The target, a bacterial acyl dehydratase: MFKEYFEDCAVGECVRTPGRTITETDIVNFAAFSGDWNSMHVDEEYSRTTPFGRRVAHGFLGLVTGVCLLGRLGWFTLWPRSLIGITAMDKVRFTAPVFIGDTLYLEAEIVELRAMSPERGLITTRMCIENQHKAPTITLRLQIVAGRRPDAASIPTESVSPPAT

The starting design, an 89-residue minibinder: MSEEEKKEKEKLEKELDKLKRILKFLKSSLKSHKAEREKYREKKRAGKSNGEDDLEERMLSEHISNLEREIRKVEKEIEEAKRKLRELQ

Predicted structure:
Amino acid sequence: MFKEYFEDCAVGECVRTPGRTITETDIVNFAAFSGDWNSMHVDEEYSRTTPFGRRVAHGFLGLVTGVCLLGRLGWFTLWPRSLIGITAMDKVRFTAPVFIGDTLYLEAEIVELRAMSPERGLITTRMCIENQHKAPTITLRLQIVAGRRPDAASIPTESVSPPAT
Amino acid sequence: MSEEEKKEKEKLEKELDKLKRILKFLKSSLKSHKAEREKYREKKRAGKSNGEDDLEERMLSEHISNLEREIRKVEKEIEEAKRKLRELQ
Repeated sequence: MFKEYFEDCAVGECVRTPGRTITETDIVNFAAFSGDWNSMHVDEEYSRTTPFGRRVAHGFLGLVTGVCLLGRLGWFTLWPRSLIGITAMDKVRFTAPVFIGDTLYLEAEIVELRAMSPERGLITTRMCIENQHKAPTITLRLQIVAGRRPDAASIPTESVSPPAT
Repeated sequence: MSEEEKKEKEKLEKELDKLKRILKFLKSSLKSHKAEREKYREKKRAGKSNGEDDLEERMLSEHISNLEREIRKVEKEIEEAKRKLRELQ
């Protein structure tokens, strides 16, 4: 069923996405966008002297591109159309470097559903961003808020009767 | 069976279980996406679609293509895991 509301989600729903190869262009664009021009990301000669031995992608570049892989299946495959926004991110771990030429894949699973109010629910998604060797590069939990299904028993009261005059 | 082979078997069994859950959900999602796309195609055939509807139909078609490709990849991984398990007994 296509997901409209919080109630259309279930714990244990799990997806894997297409891959995205991280390129030199991605790193340069992210450096320009973020303002993070650290030599470890953009200076190949400097990077030869680091423990990585070559340029490494920004941790946040991997995070952003990895999480957004969910959109390759359509955002509303796992999350409902009533999505309002991200409220929290926790247990973020950067567990392996991402290099130019690495391909990132997202595995995502709904692990918690919590009603906040009659109108809002929280959806917690466990995410693992893996490389082409199935090695985790980033793991996290992402919490979103989504709208809940309107009361299905609502009856249009505007048409009941006009007031007596 | 060696201790190393027992560990590999358990790893493959866990991976196979996870792959089957992913496949089930992807297939259910594909069915839902195709049903939603058909609603837009019906609207278009009735002459009631607008530019926003046409964009939605194209986006659904792209997502359907990606879902189909991921389903095939997961199916292939499932068969490979099953083959490796047979080799370990």

The binder lays two helices across a site built from strands, loops and short helical stretches. Its first helix covers the target's strand from Gly12 to Arg16 and reaches the target's Met1, Phe2, Thr77, Glu107 and Glu109. Its second helix runs past the target's Arg16 to Pro18 and Gly71 to Gly74.

Every structure and binding outcome here is computed, with nothing measured in a laboratory. Each step makes replacements in the running best, initially the starting design, and is compared with it.

## Step 1

Q: What happens when the binder's Glu36 goes to Lys and Leu67 to Tyr?

A: Predicted binding is far weaker, and the starting design stays. Glu36, in the first helix, rests against the target's Phe2, while Leu67, in the second, meets the target's Leu73. The variant has no reliable pose. A charge reversal near the target's Arg81 or a bulky ring beside its Leu73 could be responsible.

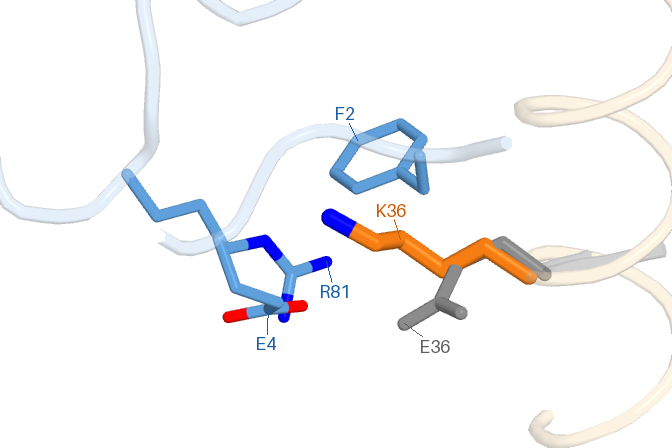
Glu36 to Lys, overlaid on the earlier pose near target Phe2, Glu4 and Arg81, with the old side chain gray, the new one orange and target residues blue. In every panel, a dashed line is a polar contact in that particular model; the discussion ignores those that don't recur across predictions.

## Step 2

Q: How does the binder fare with Arg21 to Leu, Ile22 to Leu and Glu36 to Gln?

A: It underperforms badly in silico and is set aside. Arg21 hydrogen-bonds to the target's Gly12 backbone and forms a salt bridge with its Glu109, and leucine can do neither. Ile22 lies along the target's Cys14 to Arg16, and Glu36 against its Phe2. With no dependable model of the variant, the three effects cannot be separated.

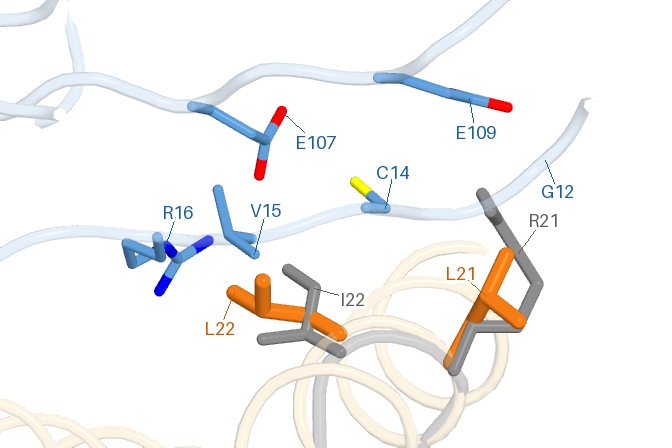
Arg21 to Leu and Ile22 to Leu, overlaid on the earlier pose near target Gly12, Val15 and Glu109.

## Step 3

Q: What follows from Ala35 to Glu and Asn66 to Asp?

A: Predicted binding is weaker, so neither is kept. Position 35 makes no lasting contact either way. In the second helix, Asp66 still touches the target's Pro18 but trades a hydrogen bond to the target's Arg72 backbone for a salt bridge with that residue. The binder's Lys18 also stops packing against the target's Glu107. The neutral amide may suit this spot because, unlike aspartate, it can donate a hydrogen bond.

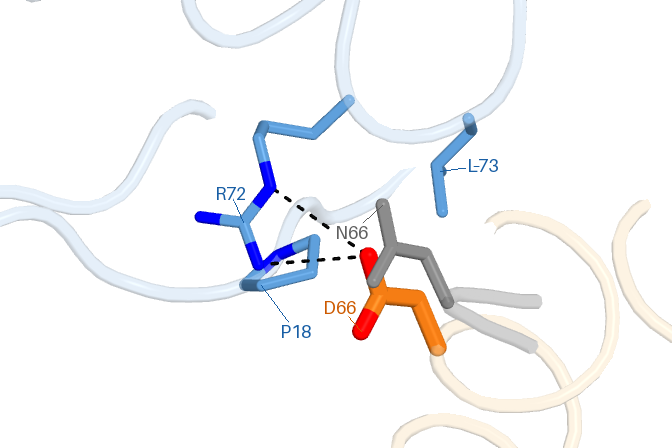
Asn66 to Asp, with target Pro18, Arg72 and Leu73.

## Step 4

Q: What do Arg21 to Tyr, His33 to Asn and Glu77 to Asn do together?

A: They weaken predicted binding sharply and are dropped. Besides Arg21, they remove His33, which sits against the target's Phe2 and hydrogen-bonds to its Leu73 backbone and Thr77, and Glu77, which pairs with the target's Arg16 and Lys134. No trustworthy pose emerges, perhaps because polar anchors on both helices go at once.

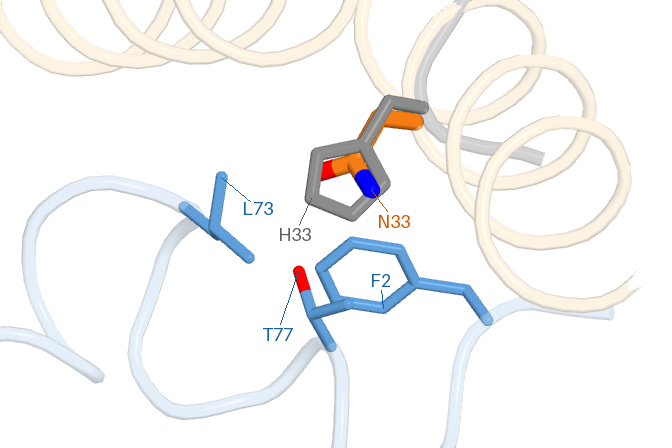
His33 to Asn, overlaid on the earlier pose near target Phe2, Leu73 and Thr77.

## Step 5

Q: What is the effect of Glu70 to Asp alone?

A: The variant underperforms by a wide margin in silico, leaving the running best unchanged. Glu70 extends from the second helix onto the target's Thr17 and Pro18, whereas the Asp70 variant cannot be placed with confidence. Aspartate keeps the charge but is one carbon shorter, which suggests that reach matters here.

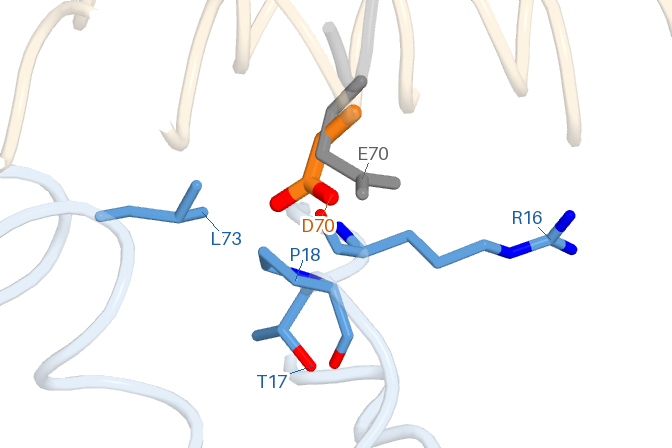
Glu70 to Asp, overlaid on the earlier pose near target Arg16, Thr17, Pro18 and Leu73.

## Step 6

Q: How does Leu26 to Thr compare?

A: It outperforms the starting design in silico and becomes the running best. Leu26, in the first helix, touches the target's Val15, while the smaller, more polar threonine has no lasting partner. The binder's Lys73 also comes near the target's similarly charged Arg16. These contacts do not explain the gain.

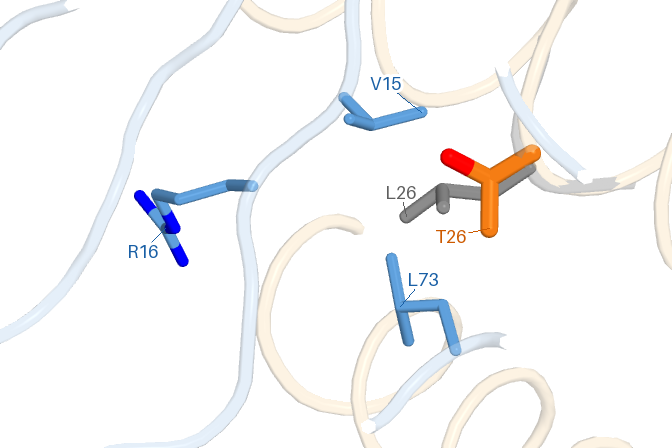
Leu26 to Thr, with target Val15, Arg16 and Leu73.

## Step 7

Q: What comes of Glu62 to Lys?

A: Predicted binding is much weaker, and Glu62 stays. This second-helix glutamate only grazes the target's Arg72, and lysine makes no stable contact. Farther away, the binder loses the packing of Lys18 on target Glu107, that of Ser32 on target Phe2, and a salt bridge from Glu36 to target Arg81. Swapping a negative charge for a positive one near Arg72 may unsettle the whole pose.

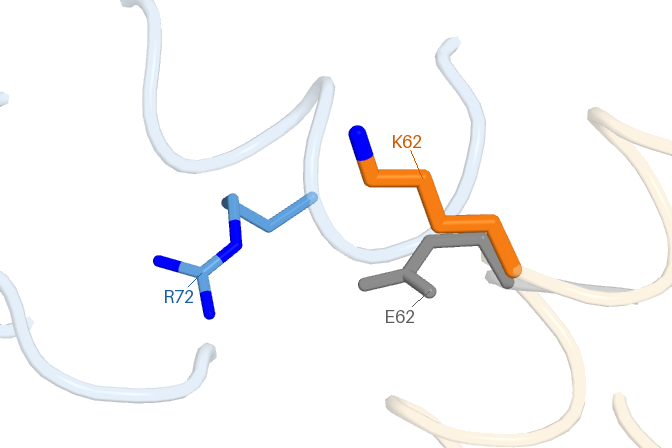
Glu62 to Lys, with target Arg72.

## Step 8

Q: And what about Lys73 to Glu?

A: The two designs are about level in silico, so Lys73 remains. Glutamate removes the like-charge pairing with the target's Arg16 but only brushes that residue. The binder's Ile22 and Phe25 gain packing on the target's Val15 and Cys14, respectively, while Ser32 loses the target's Phe2. The apparent repulsion seems to cost little.

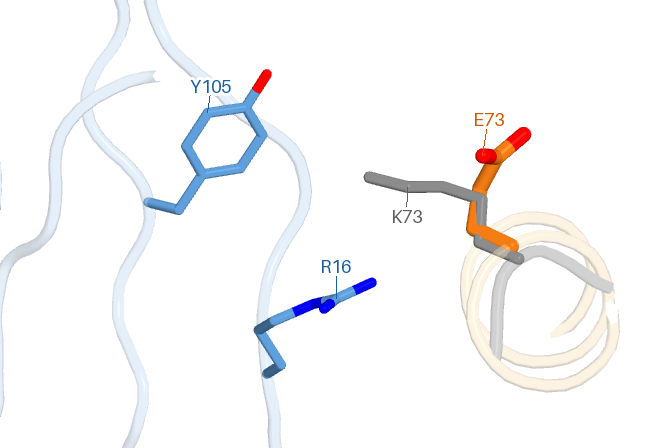
Lys73 to Glu, with target Arg16 and Tyr105.

## Step 9

Q: Where do Phe25 to Tyr and Glu52 to Arg lead?

A: Predicted binding is stronger, and both join Thr26 in the running best. Tyr25 keeps the ring's packing on the target's Glu13, Val15, Thr77 and Leu78, and adds hydrogen bonds to its Lys3 and its Thr77 backbone. Position 52 has no regular partner before or after, and the binder's Lys73 no longer sits close to target Arg16. The new hydroxyl could help, but this step cannot assign the credit.

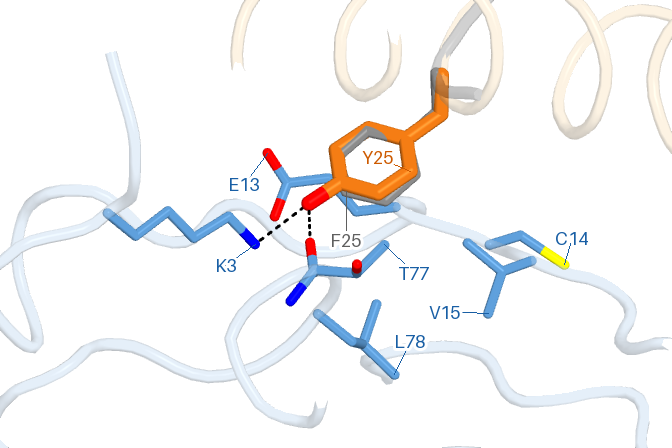
Phe25 to Tyr, with target Lys3, Glu13, Val15, Thr77 and Leu78.

## Step 10

Q: What is the result of His33 to Asn with His63 to Gln?

A: The pair underperforms in silico and is not carried forward. Asn33 keeps the target's Phe2 but loses the histidine's hold on its Leu73 backbone and Thr77. Gln63 still lies on the target's Leu73 and Gly74, without the hydrogen bond His63 makes to its Gly71 backbone. The binder's Ser29 gains contact with target Thr77, but Tyr25 loses its hydrogen bonds. The amides may fit this surface less well than the rings.

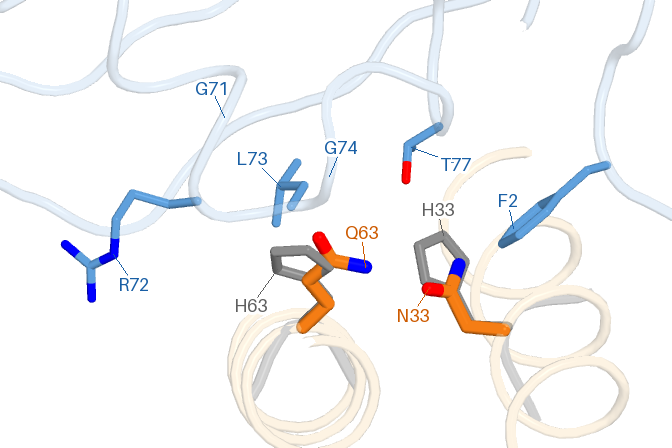
His33 to Asn and His63 to Gln, with target Phe2, Gly71, Leu73, Gly74 and Thr77.

## Step 11

Q: What does Lys6 to Arg do?

A: Predicted binding is essentially unchanged, and Lys6 is retained. The position lies early in the first helix, away from the target, and the replacement preserves its charge.

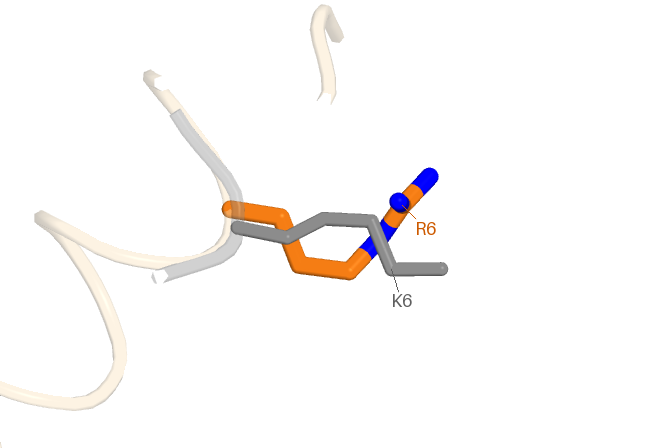
Lys6 to Arg, with no target residue near enough to draw.

## Step 12

Q: How do Ser32 to Ala and His63 to Gln fare?

A: They roughly match the running best in silico and are not adopted. Ala32 still packs on the target's Met1 and Phe2, without serine's hydrogen bond to the Met1 backbone. Gln63 again loses the bond to target Gly71, while the binder's Ser29 gains one to target Thr77. Since Gln63 is tolerated here, Asn33 is the likelier cause of the decline in step 10.

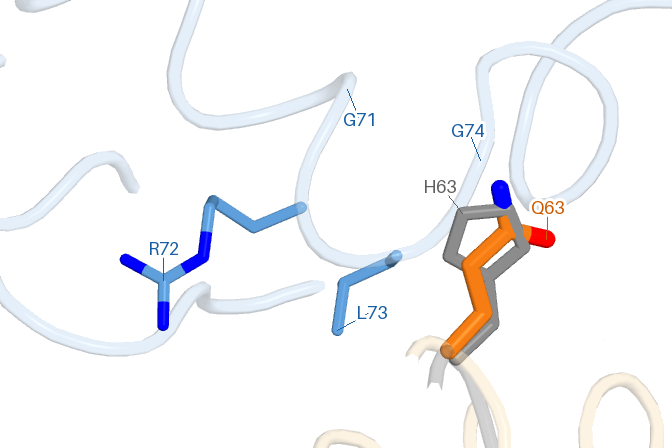
His63 to Gln, with target Gly71, Arg72, Leu73 and Gly74.

## Step 13

Q: What happens with His33 to Asn and Glu70 to Ser?

A: Predicted binding falls steeply, so both are discarded. Asn33 again holds only the target's Phe2. In the running best, Glu70 packs along the target's Arg16 to Pro18 and forms a salt bridge with Arg16. The short serine offers just a hydrogen bond to that arginine's backbone. New packing by the binder's Asn66, Arg69 and Lys73 apparently fails to compensate.

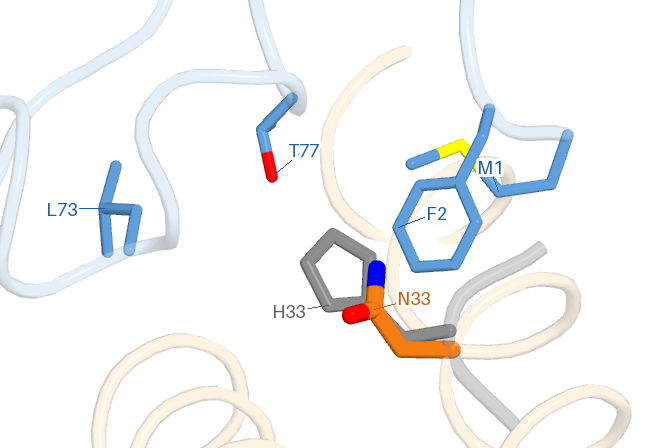
His33 to Asn, with target Met1, Phe2, Leu73 and Thr77.

## Step 14

Q: What if His33 to Asn comes with Glu70 to Met?

A: This variant also underperforms heavily in silico and is set aside. No reliable pose is found. Methionine has the length but lacks the charge to pair with the target's Arg16, so reach alone may be insufficient, although losing His33 clouds that reading.

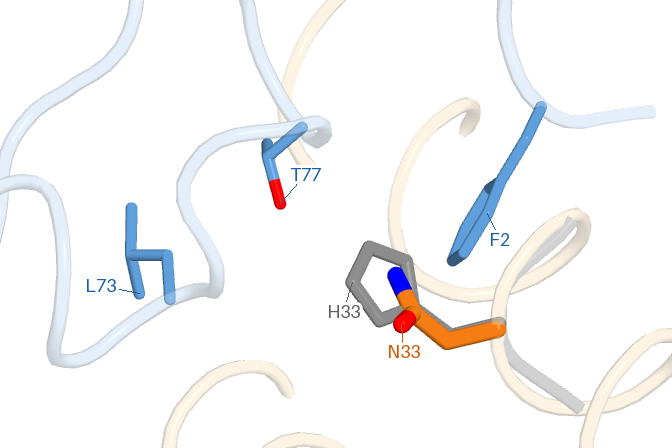
His33 to Asn, overlaid on the earlier pose near target Phe2, Leu73 and Thr77.

## Step 15

Q: What follows from Glu62 to Ala and Glu70 to Asn?

A: Predicted binding is far weaker, and the running best stands. The variant, which has no convincing pose, gives up one acid near the target's Arg72 and another paired with its Arg16. Either loss could matter, since both positions also suffer when changed alone.

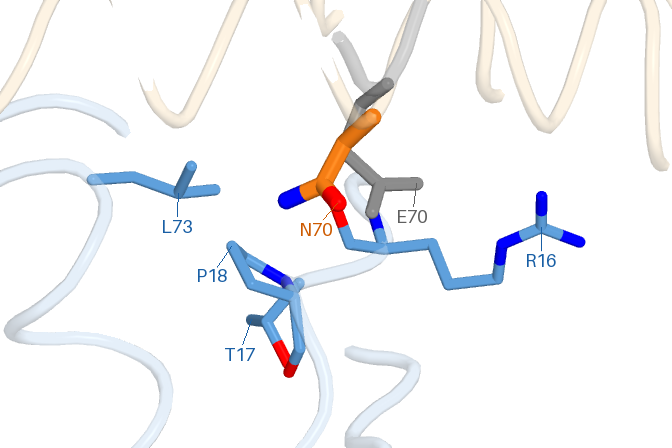
Glu70 to Asn, overlaid on the earlier pose near target Arg16, Thr17, Pro18 and Leu73.

## Step 16

Q: How does the binder respond to Tyr25 to Phe and Ala81 to Ile?

A: Little changes in silico, so Tyr25 and Ala81 stay. Phe25 gives up the hydrogen bonds but packs on the target's Lys3, Glu13, Val15, Thr77 and Leu78. Position 81 has no lasting contact in either form. The ring probably matters more than its hydroxyl, which casts doubt on the hydroxyl as the source of the gain in step 9.

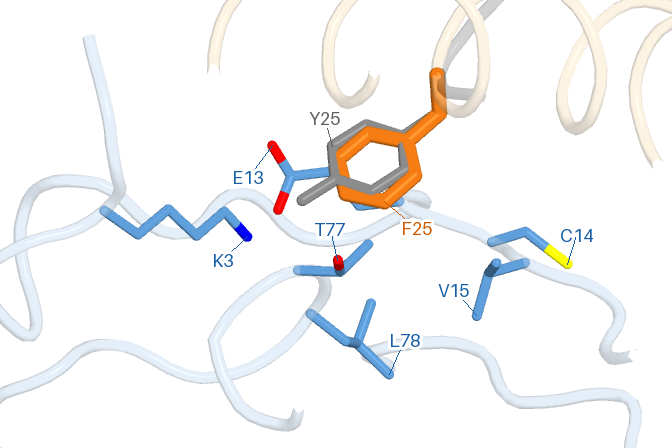
Tyr25 to Phe, with target Lys3, Glu13, Val15, Thr77 and Leu78.

## Step 17

Q: What comes of Ser32 to Ala, Glu56 to Gln and Glu77 to Asp?

A: The variant outperforms the running best in silico, and all three are kept. Ala32 packs on the target's Met1 and Phe2 without serine's hydrogen bond, and position 56 stays out of contact. Asp77 keeps the salt bridge to target Arg16 but not the one to target Lys134. The binder's Ser29 now packs on and hydrogen-bonds to target Thr77, and Lys18 reaches target Cys14, while Tyr25 loses its hydrogen bonds and target Val15. A small resettling of the first helix may help, but no single replacement can be credited.

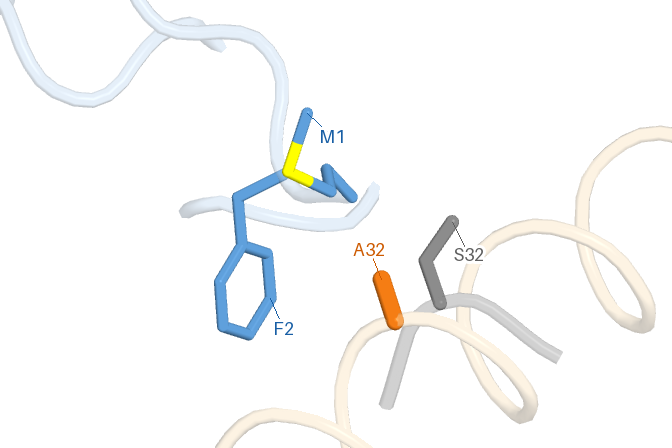
Ser32 to Ala, with target Met1 and Phe2.

## The overall best

The design from step 17 is the best overall: MSEEEKKEKEKLEKELDKLKRILKYTKSSLKAHKAEREKYREKKRAGKSNGRDDLQERMLSEHISNLEREIRKVEKDIEEAKRKLRELQ

It carries Phe25 to Tyr, Leu26 to Thr, Ser32 to Ala, Glu52 to Arg, Glu56 to Gln and Glu77 to Asp. Its interface is modelled with confidence, and its predicted binding is far stronger than that of the starting design.

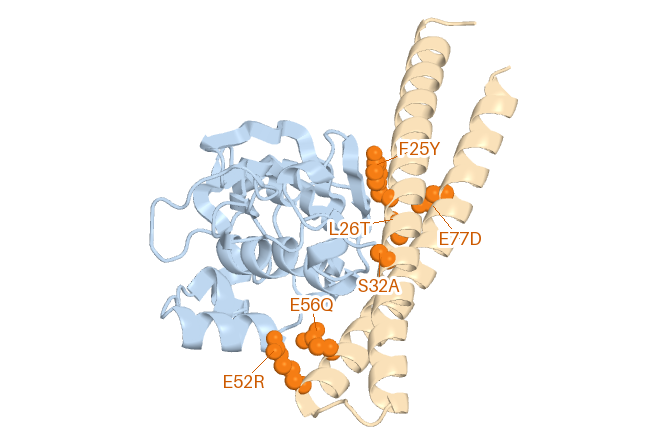
The final complex, with the target pale blue, the binder pale orange and the side chains that differ from the start as orange spheres.

## What this target wants

On the binder's first helix, the predictions favor positive side chains at 18 and 21, facing the target's Glu107 and Glu109, and isoleucine at 22 along its Cys14 to Arg16. They favor an aromatic ring at 25, threonine over leucine at 26, and small residues at 29 and 32, beside target Thr77 and Met1. His33 bridges the target's Phe2 and Leu73 backbone, while Glu36 lies on that Phe2 and pairs with target Arg81. Support for Arg21, Ile22, His33 and Glu36 comes only from combined replacements.

On the second helix, they favor acids facing the target's arginines: Glu62 near Arg72, and Glu70 and either acid at 77 near Arg16. Position 70 is especially demanding and seems to need both length and charge. Histidine or glutamine at 63, a neutral amide at 66 and leucine at 67 cover the target's Gly71 to Gly74.

The predictions argue against shortening or neutralizing Glu70, placing lysine at 62, or exchanging His33 for asparagine. Extra acid is no general remedy either: the variant with Asp66 has weaker predicted binding despite a new salt bridge, and Glu73 brings no gain.